The target was a YlxR domain-containing protein from Clostridia.

Target sequence: MSQKKSSDNFKKPMRRCIGCMESKPKDELVRIAYYEGDLTVDASGRAKGRGVYLCRNAECMELAQKKNALQRNFKTNFDKETINRIFEELRHVE

Starting minibinder sequence: SEIEELFKNLTPEEREAAIRVAKIVLEALKKGKSKKEILGETFDNLHDVFEEVVARKEDLEKLLKEFEENDEIALEVLNVMIKIAKELQ

Modelled complex:
Amino acid sequence: MSQKKSSDNFKKPMRRCIGCMESKPKDELVRIAYYEGDLTVDASGRAKGRGVYLCRNAECMELAQKKNALQRNFKTNFDKETINRIFEELRHVE
Amino acid sequence: SEIEELFKNLTPEEREAAIRVAKIVLEALKKGKSKKEILGETFDNLHDVFEEVVARKEDLEKLLKEFEENDEIALEVLNVMIKIAKELQ
């Protein structure tokens, strides 16, 4: 640990990107949440439900879309229009 | 349960993380929310505390994958948070 816990540090929560499968700080990733049938690009982190995470770059987005990462992780066959909408939204997230 | 056992021998830092999430769960319980509603609202918090608690385990990657793939594990973590929340009252 580079800093003492008593000063100002919590370990940053880590999540695995579903594109590249690398573990990264949660705050560097975009969350996609699934709750009661609704799939949401969760910019604020406040969306309900199970979340998956993706790097904020086109390479990881393309990889995740190509391998059906959302469908596999949520175990749900989302229609093509829903998947396309989500990845279009992801490509415009800052 | 196996999940309950993971929460028994926490470091002070792990215990602090568990208490922070248990307090969030306690506030939701006070508002009368069902366990299902609380699971949906706190899923990411449960993920965070689980990650913290398994960080020292040899099989942490397997445990994290199981959490990510199995809502029953998240529910078990919520049950532990509820138990801790009741002890805090």

All structures and changes in binding described here were predicted, not measured.

## Round 1

G40A, E51D and E52F in the binder were expected to raise affinity for the target. A40 kept the glycine's backbone hydrogen bond to target G49 and added packing against target Y35. F52 lay against target F10 and K11, where the glutamate had found no lasting partner. The shorter D51 gave up packing, a hydrogen bond to the target M14 backbone and a salt bridge with target R15. The new nonpolar contacts probably outweighed those losses, and all three edits were carried forward.

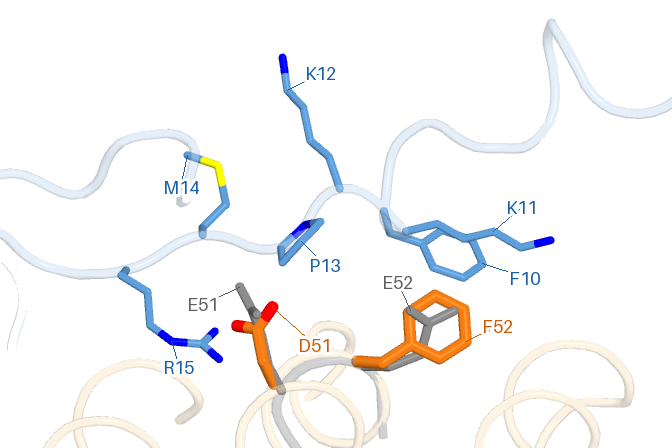
Binder edits E51D and E52F beside target F10, K11, M14 and R15, with old side chains in gray, new ones in orange and target residues in blue. Only one of the repeated predictions is pictured each time, with dashes for its possible hydrogen bonds; some don't hold up in repeat predictions, and the text doesn't count them.

## Round 2

As I read the prediction, F43D, D51Y and K65Q were a large loss for binding. F43 had rested against target G49 and R50, while D51 and K65 had only grazed the target. The variant could not be placed reliably, so its contacts were unknown. Replacing a packed aromatic ring with a small charged group was a plausible cause.

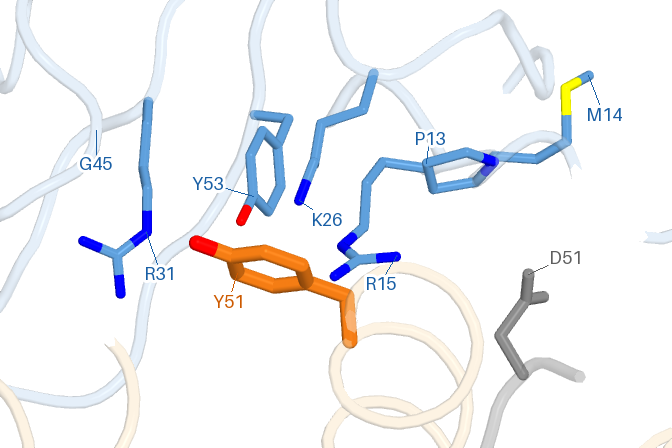
D51Y near target P13, M14 and R15, with the variant laid onto the earlier design's pose.

## Round 3

For E13L, D44Y and E68L, the computed verdict was much weaker binding than the best design so far. D44 had formed salt bridges with target R15 and K26 and a hydrogen bond with target Y53, while E68 had paired with target R16. No dependable complex emerged, perhaps because tyrosine brought bulk without negative charge into a basic cluster.

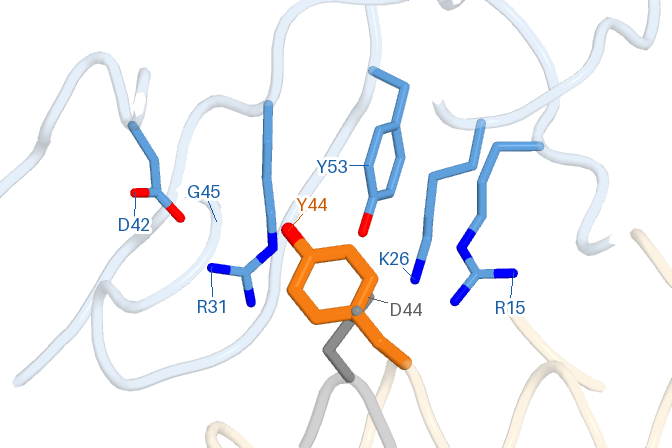
D44Y near target R15, K26, R31 and Y53, with the variant superimposed on the earlier pose.

## Round 4

The F52P variant seemed, in the prediction, to bind far less strongly than the best design so far. Packing against target F10 and K11 vanished, the binder shifted, and its E68 lost the salt bridge to target R16. Proline lacks the backbone NH that a helix uses for hydrogen bonding, so this edit may have distorted binder helix 3 as well as removing the ring.

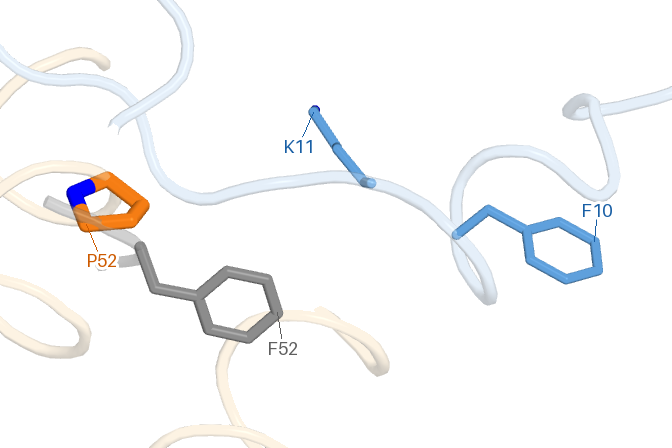
F52P beside target F10 and K11.

## Round 5

Next to the best design so far, the variant with H47D, F52L and A55M was predicted to bind much worse. H47 had packed against target R15 and hydrogen-bonded to it, F52 had covered target F10 and K11, and A55 had just brushed that phenylalanine. An aspartate near an arginine might look attractive, but the variant's placement was too uncertain to show which edit did the harm.

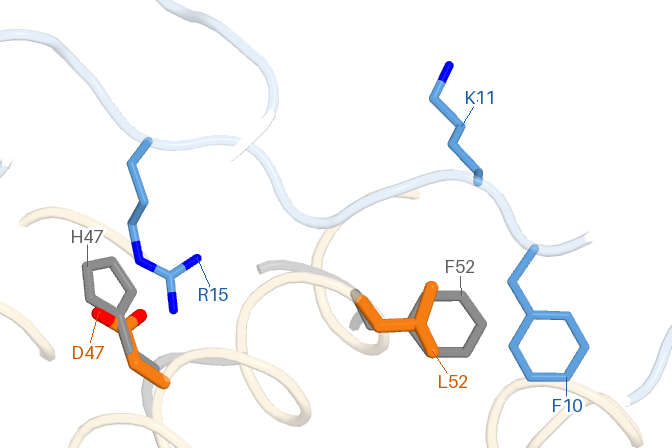
H47D and F52L with target F10, K11 and R15.

## Round 6

Predicted affinity fell sharply with K36R, H47R and F52D. R47 still lay against target R15, but a like charge replaced the histidine's hydrogen bond. D52 exchanged aromatic packing for a salt bridge with target K11, and binder position 36 remained without a stable partner. The binder moved, drawing its F43 off target G49. Repulsion and lost packing may together have outweighed the new ion pair.

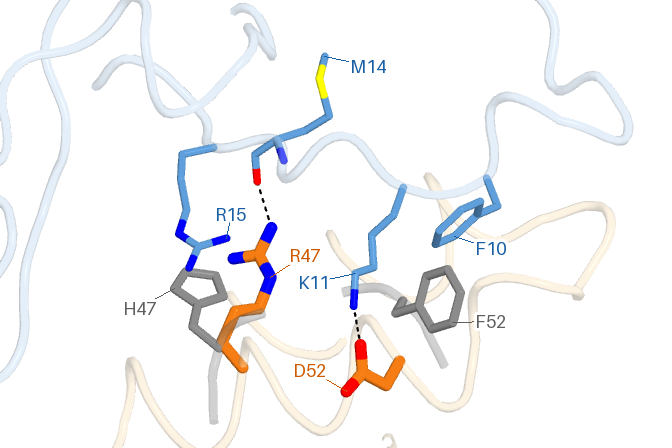
H47R and F52D with target F10, K11, M14 and R15.

## Round 7

D48Y, E69V and D71A in the binder were expected to lower affinity greatly. D48 had formed salt bridges with target R15 and K26, and D71 with target R50, whereas E69 had made only glancing contact. The variant had no trustworthy bound arrangement. Removing these acids probably spoiled the charge match with a basic surface.

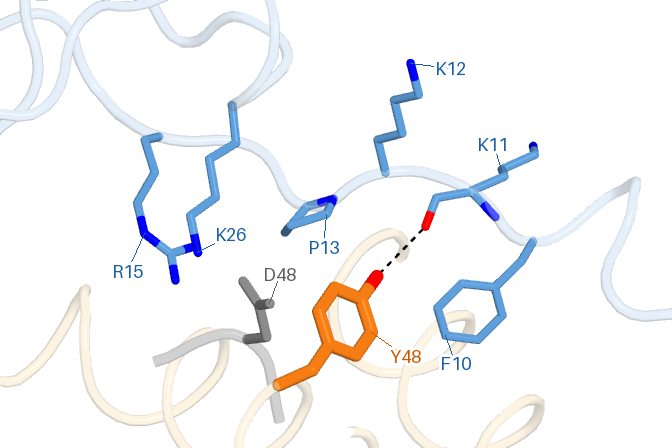
D48Y near target P13, R15 and K26.

## Round 8

To my eye, A40D, H47L and D71E amounted to a heavy loss in predicted binding. A40 had sat against target Y35 and G49, H47 against target R15, and D71 had paired with target R50. The new contacts could not be established. Aspartate may have been hard to accommodate where the backbones met, though its effect was not isolated.

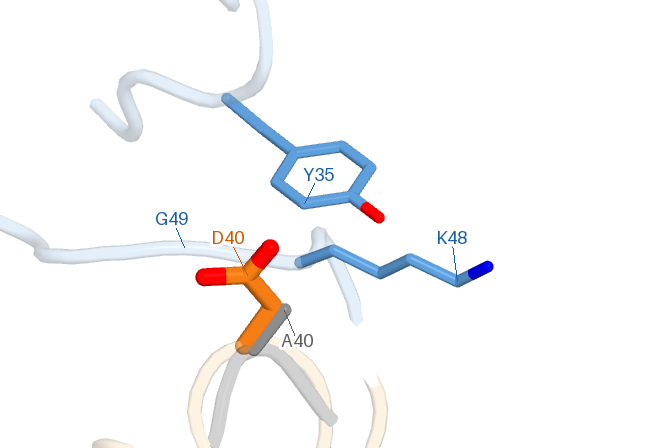
A40D near target Y35, K48 and G49, with the variant overlaid on the earlier pose.

## Round 9

For D51Q, the computed verdict was improved binding relative to the best design so far. The aspartate had only skimmed target residues K12 to R15. Glutamine, longer by a methylene group, packed against target M14 and hydrogen-bonded to its backbone. The extra reach probably restored contacts that the starting glutamate had also made. Q51 was carried forward.

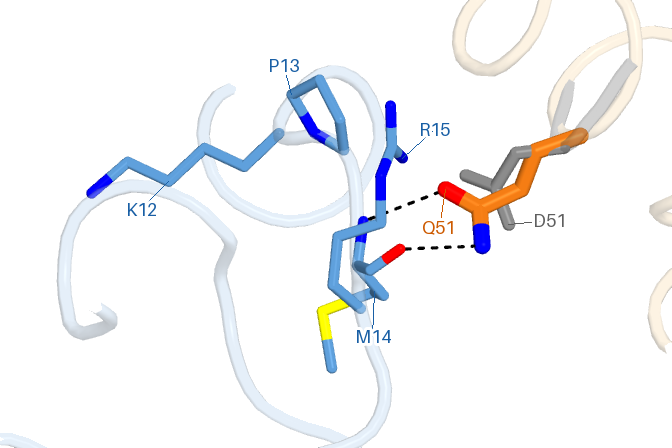
D51Q beside target K12, P13, M14 and R15.

## Round 10

With E41L, D48V and E69D, the modelled binder appeared to bind far less strongly than the best design so far. E41 had leaned on target K48, and D48 had touched target P13 while pairing with R15 and K26 there. The variant found no convincing position. As in round 7, losing the charge of binder D48 was a likely contributor, and valine is also a poor helix former.

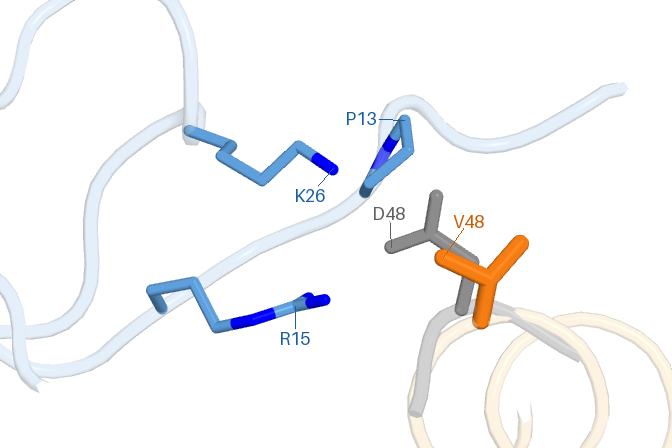
D48V with target P13, R15 and K26.

## Round 11

Compared with the best design so far, the E37K, F43Y and F52I variant was predicted to bind worse. Y43 kept the packing against target G49 and R50, I52 still met target F10, and K37 came into faint contact with target Y35. The binder's position shifted, but these largely preserved contacts did not explain the decline.

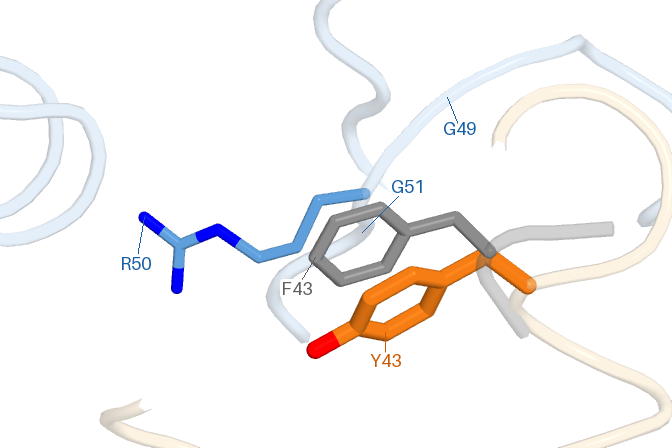
F43Y beside target G49, R50 and G51.

## Round 12

Predicted affinity dropped steeply with A40R, F43E and H47E. The original residues had packed against target Y35, G49, R50 and R15, and no reliable complex was obtained with their replacements. Charged groups are costly to strip of water, which may explain why even glutamates facing a basic target did not make up for that packing.

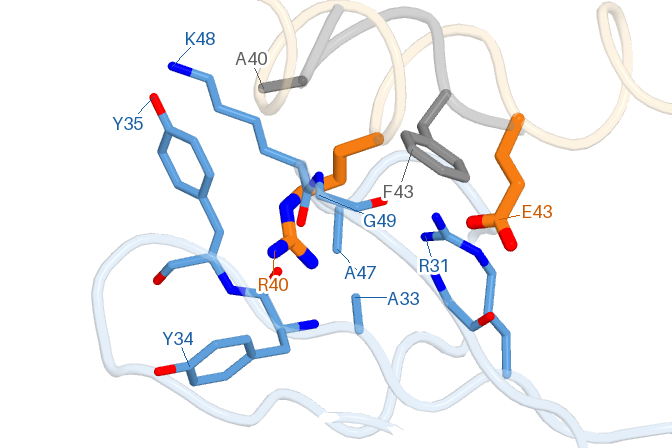
A40R and F43E near target R31, Y35, K48 and G49, with the variant laid onto the earlier pose.

## Round 13

A40V, F67Y and N70D in the binder were expected to reduce affinity substantially. V40 retained the alanine's contacts with target Y35 and G49. Binder position 67 lost its backbone hydrogen bond to target R50, and position 70 stayed at the fringe of that arginine. The lost bond or valine's branched shape within a helix may have mattered, but the contacts hardly accounted for so large a drop.

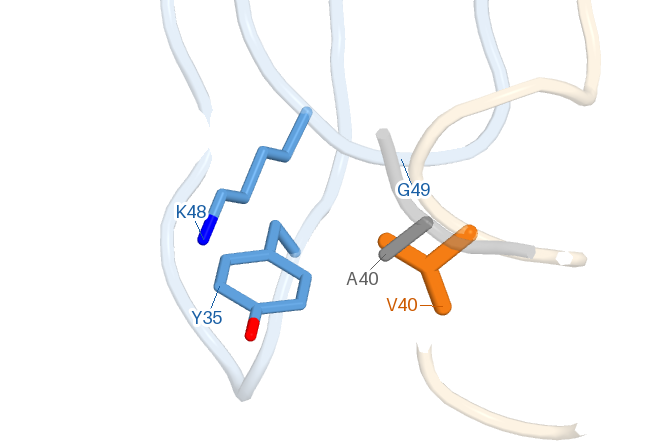
A40V beside target Y35, K48 and G49.

## Round 14

I read A40D, Q51E and D59N as a major loss for modelled binding. D40 gained a salt bridge with target R50, E51 added one with target R15, and binder position 59 stayed out of contact. However, A40's hold on target Y35 and G49 was gone. The binder shifted, its F43 left target G49, and its E68 lost the backbone hydrogen bond to target R50. Extra ion pairs apparently could not replace a close fit.

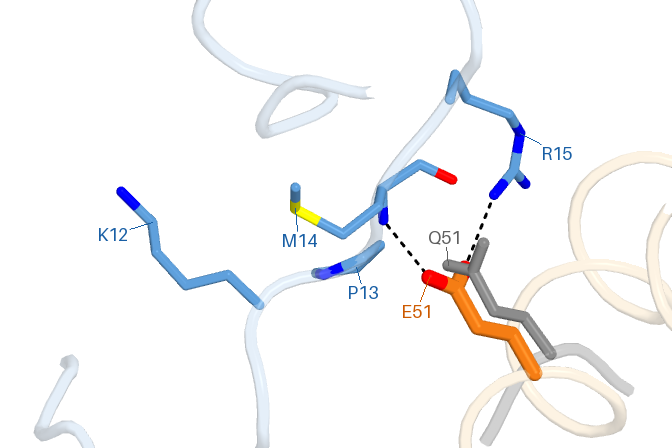
Q51E with target K12, P13, M14 and R15.

## Round 15

For A28G, L60P and E68F, the computed call was stronger binding than the best design so far. F68 gave up the glutamate's salt bridge with target R16 but kept the backbone hydrogen bond to target R50, and its ring settled against target R50, V52 and F74. Binder E61 now paired with target R16, and binder E69 with target K75, while binder H47 lost its hydrogen bond to target R15.

Covering a nonpolar patch was a plausible source of the gain. Binder positions 28 and 60 had no lasting target contact before or after, but could have acted through the fold. All three edits were carried forward.

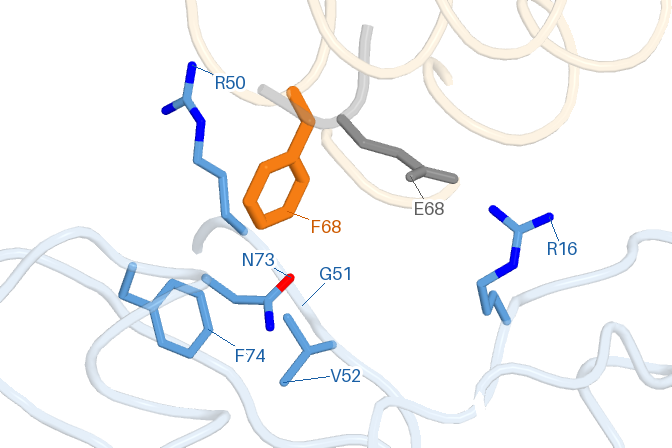
E68F among target R16, R50, V52 and F74.

## Round 16

The F43W, F52E and F68E variant seemed, by prediction, to bind much less strongly than the best design so far. W43 still packed against target G49 and R50, but the glutamates lost the aromatic packing around target F10 and F74. Binder E68 regained target R16 and binder H47 its hydrogen bond, while binder E61 and E69 lost their salt bridges. This suggested that the rings at 52 and 68 mattered, although the bulkier tryptophan could also have hurt.

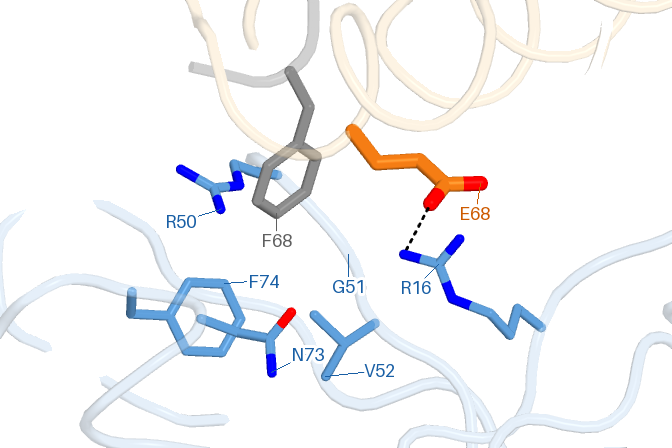
F68E among target R16, R50, V52 and F74.

## Round 17

Beside the best design so far, the E13L, H47Y and F67D variant was predicted to bind far worse. L13 gained contact with target F10, and Y47 stayed against target R15. D67 lost a light touch on target R50, and binder F68 lost both its packing and its hydrogen bond there, although the backbone of binder E69 bonded to that arginine instead. Binder E61 also parted from target R16. Aspartate may have unsettled binder helix 4.

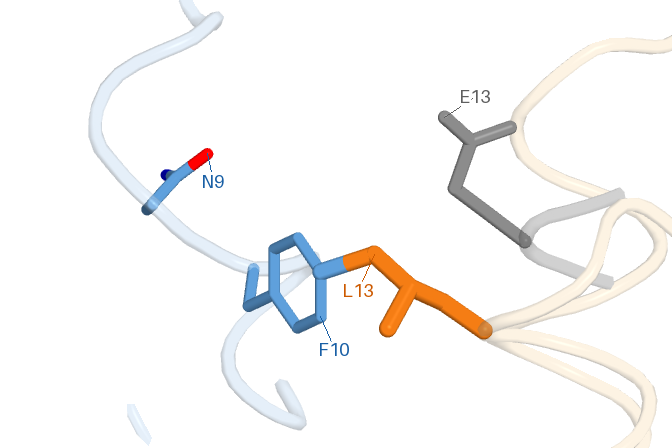
E13L beside target N9 and F10.

## Round 18

Predicted affinity went down sharply with D44R. The aspartate had formed salt bridges with target R15, K26 and R31 and a hydrogen bond with target Y53. With arginine, no credible binding mode remained. This edit stood alone, so the loss belonged to it, most likely because it put a long, positive side chain among positive target residues.

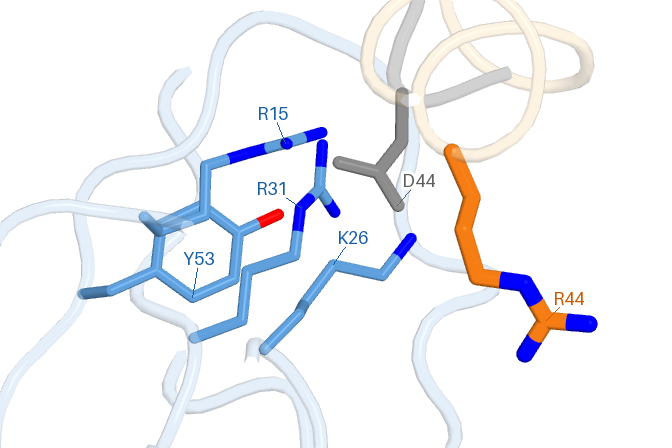
D44R near target R15, K26, R31 and Y53, with the variant superimposed on the earlier pose.

## The final design

The best design overall came from round 15 and was predicted to bind far better than the start. It carried A28G, G40A, E51Q, E52F, L60P and E68F.

Final sequence: SEIEELFKNLTPEEREAAIRVAKIVLEGLKKGKSKKEILAETFDNLHDVFQFVVARKEDPEKLLKEFFENDEIALEVLNVMIKIAKELQ

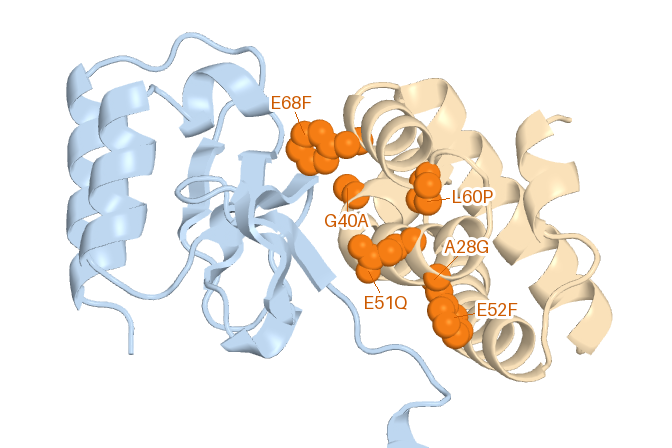
The whole final complex, with the target in pale blue, the binder in pale orange and side chains that differ from the start as orange spheres.

## What the target wanted

The predictions favored acidic residues facing the target's basic cluster, flanked by close packing. On binder helix 3, D44 and D48 paired with target R15 and K26, with the clearest evidence for D44. Binder E61, E69 and D71 added ion pairs with target R16, K75 and R50, respectively. At binder position 51, glutamine reached the target M14 backbone and was preferred to the shorter aspartate.

For packing, the predictions favored a small alanine at binder position 40 against target Y35 and G49, and histidine at 47 against target R15. They favored phenylalanine at 43 against target G49 and R50, at 52 against target F10 and K11, and at 68 against target R50, V52 and F74. Most of these preferences came from combined edits and remained tentative.

The clearest things to avoid were arginine at binder position 44 and proline at 52. Designs also fared poorly in the predictions when they removed the acid at 48, enlarged residue 40, or traded packing at 43, 47 or 52 for charge, even where a new salt bridge formed.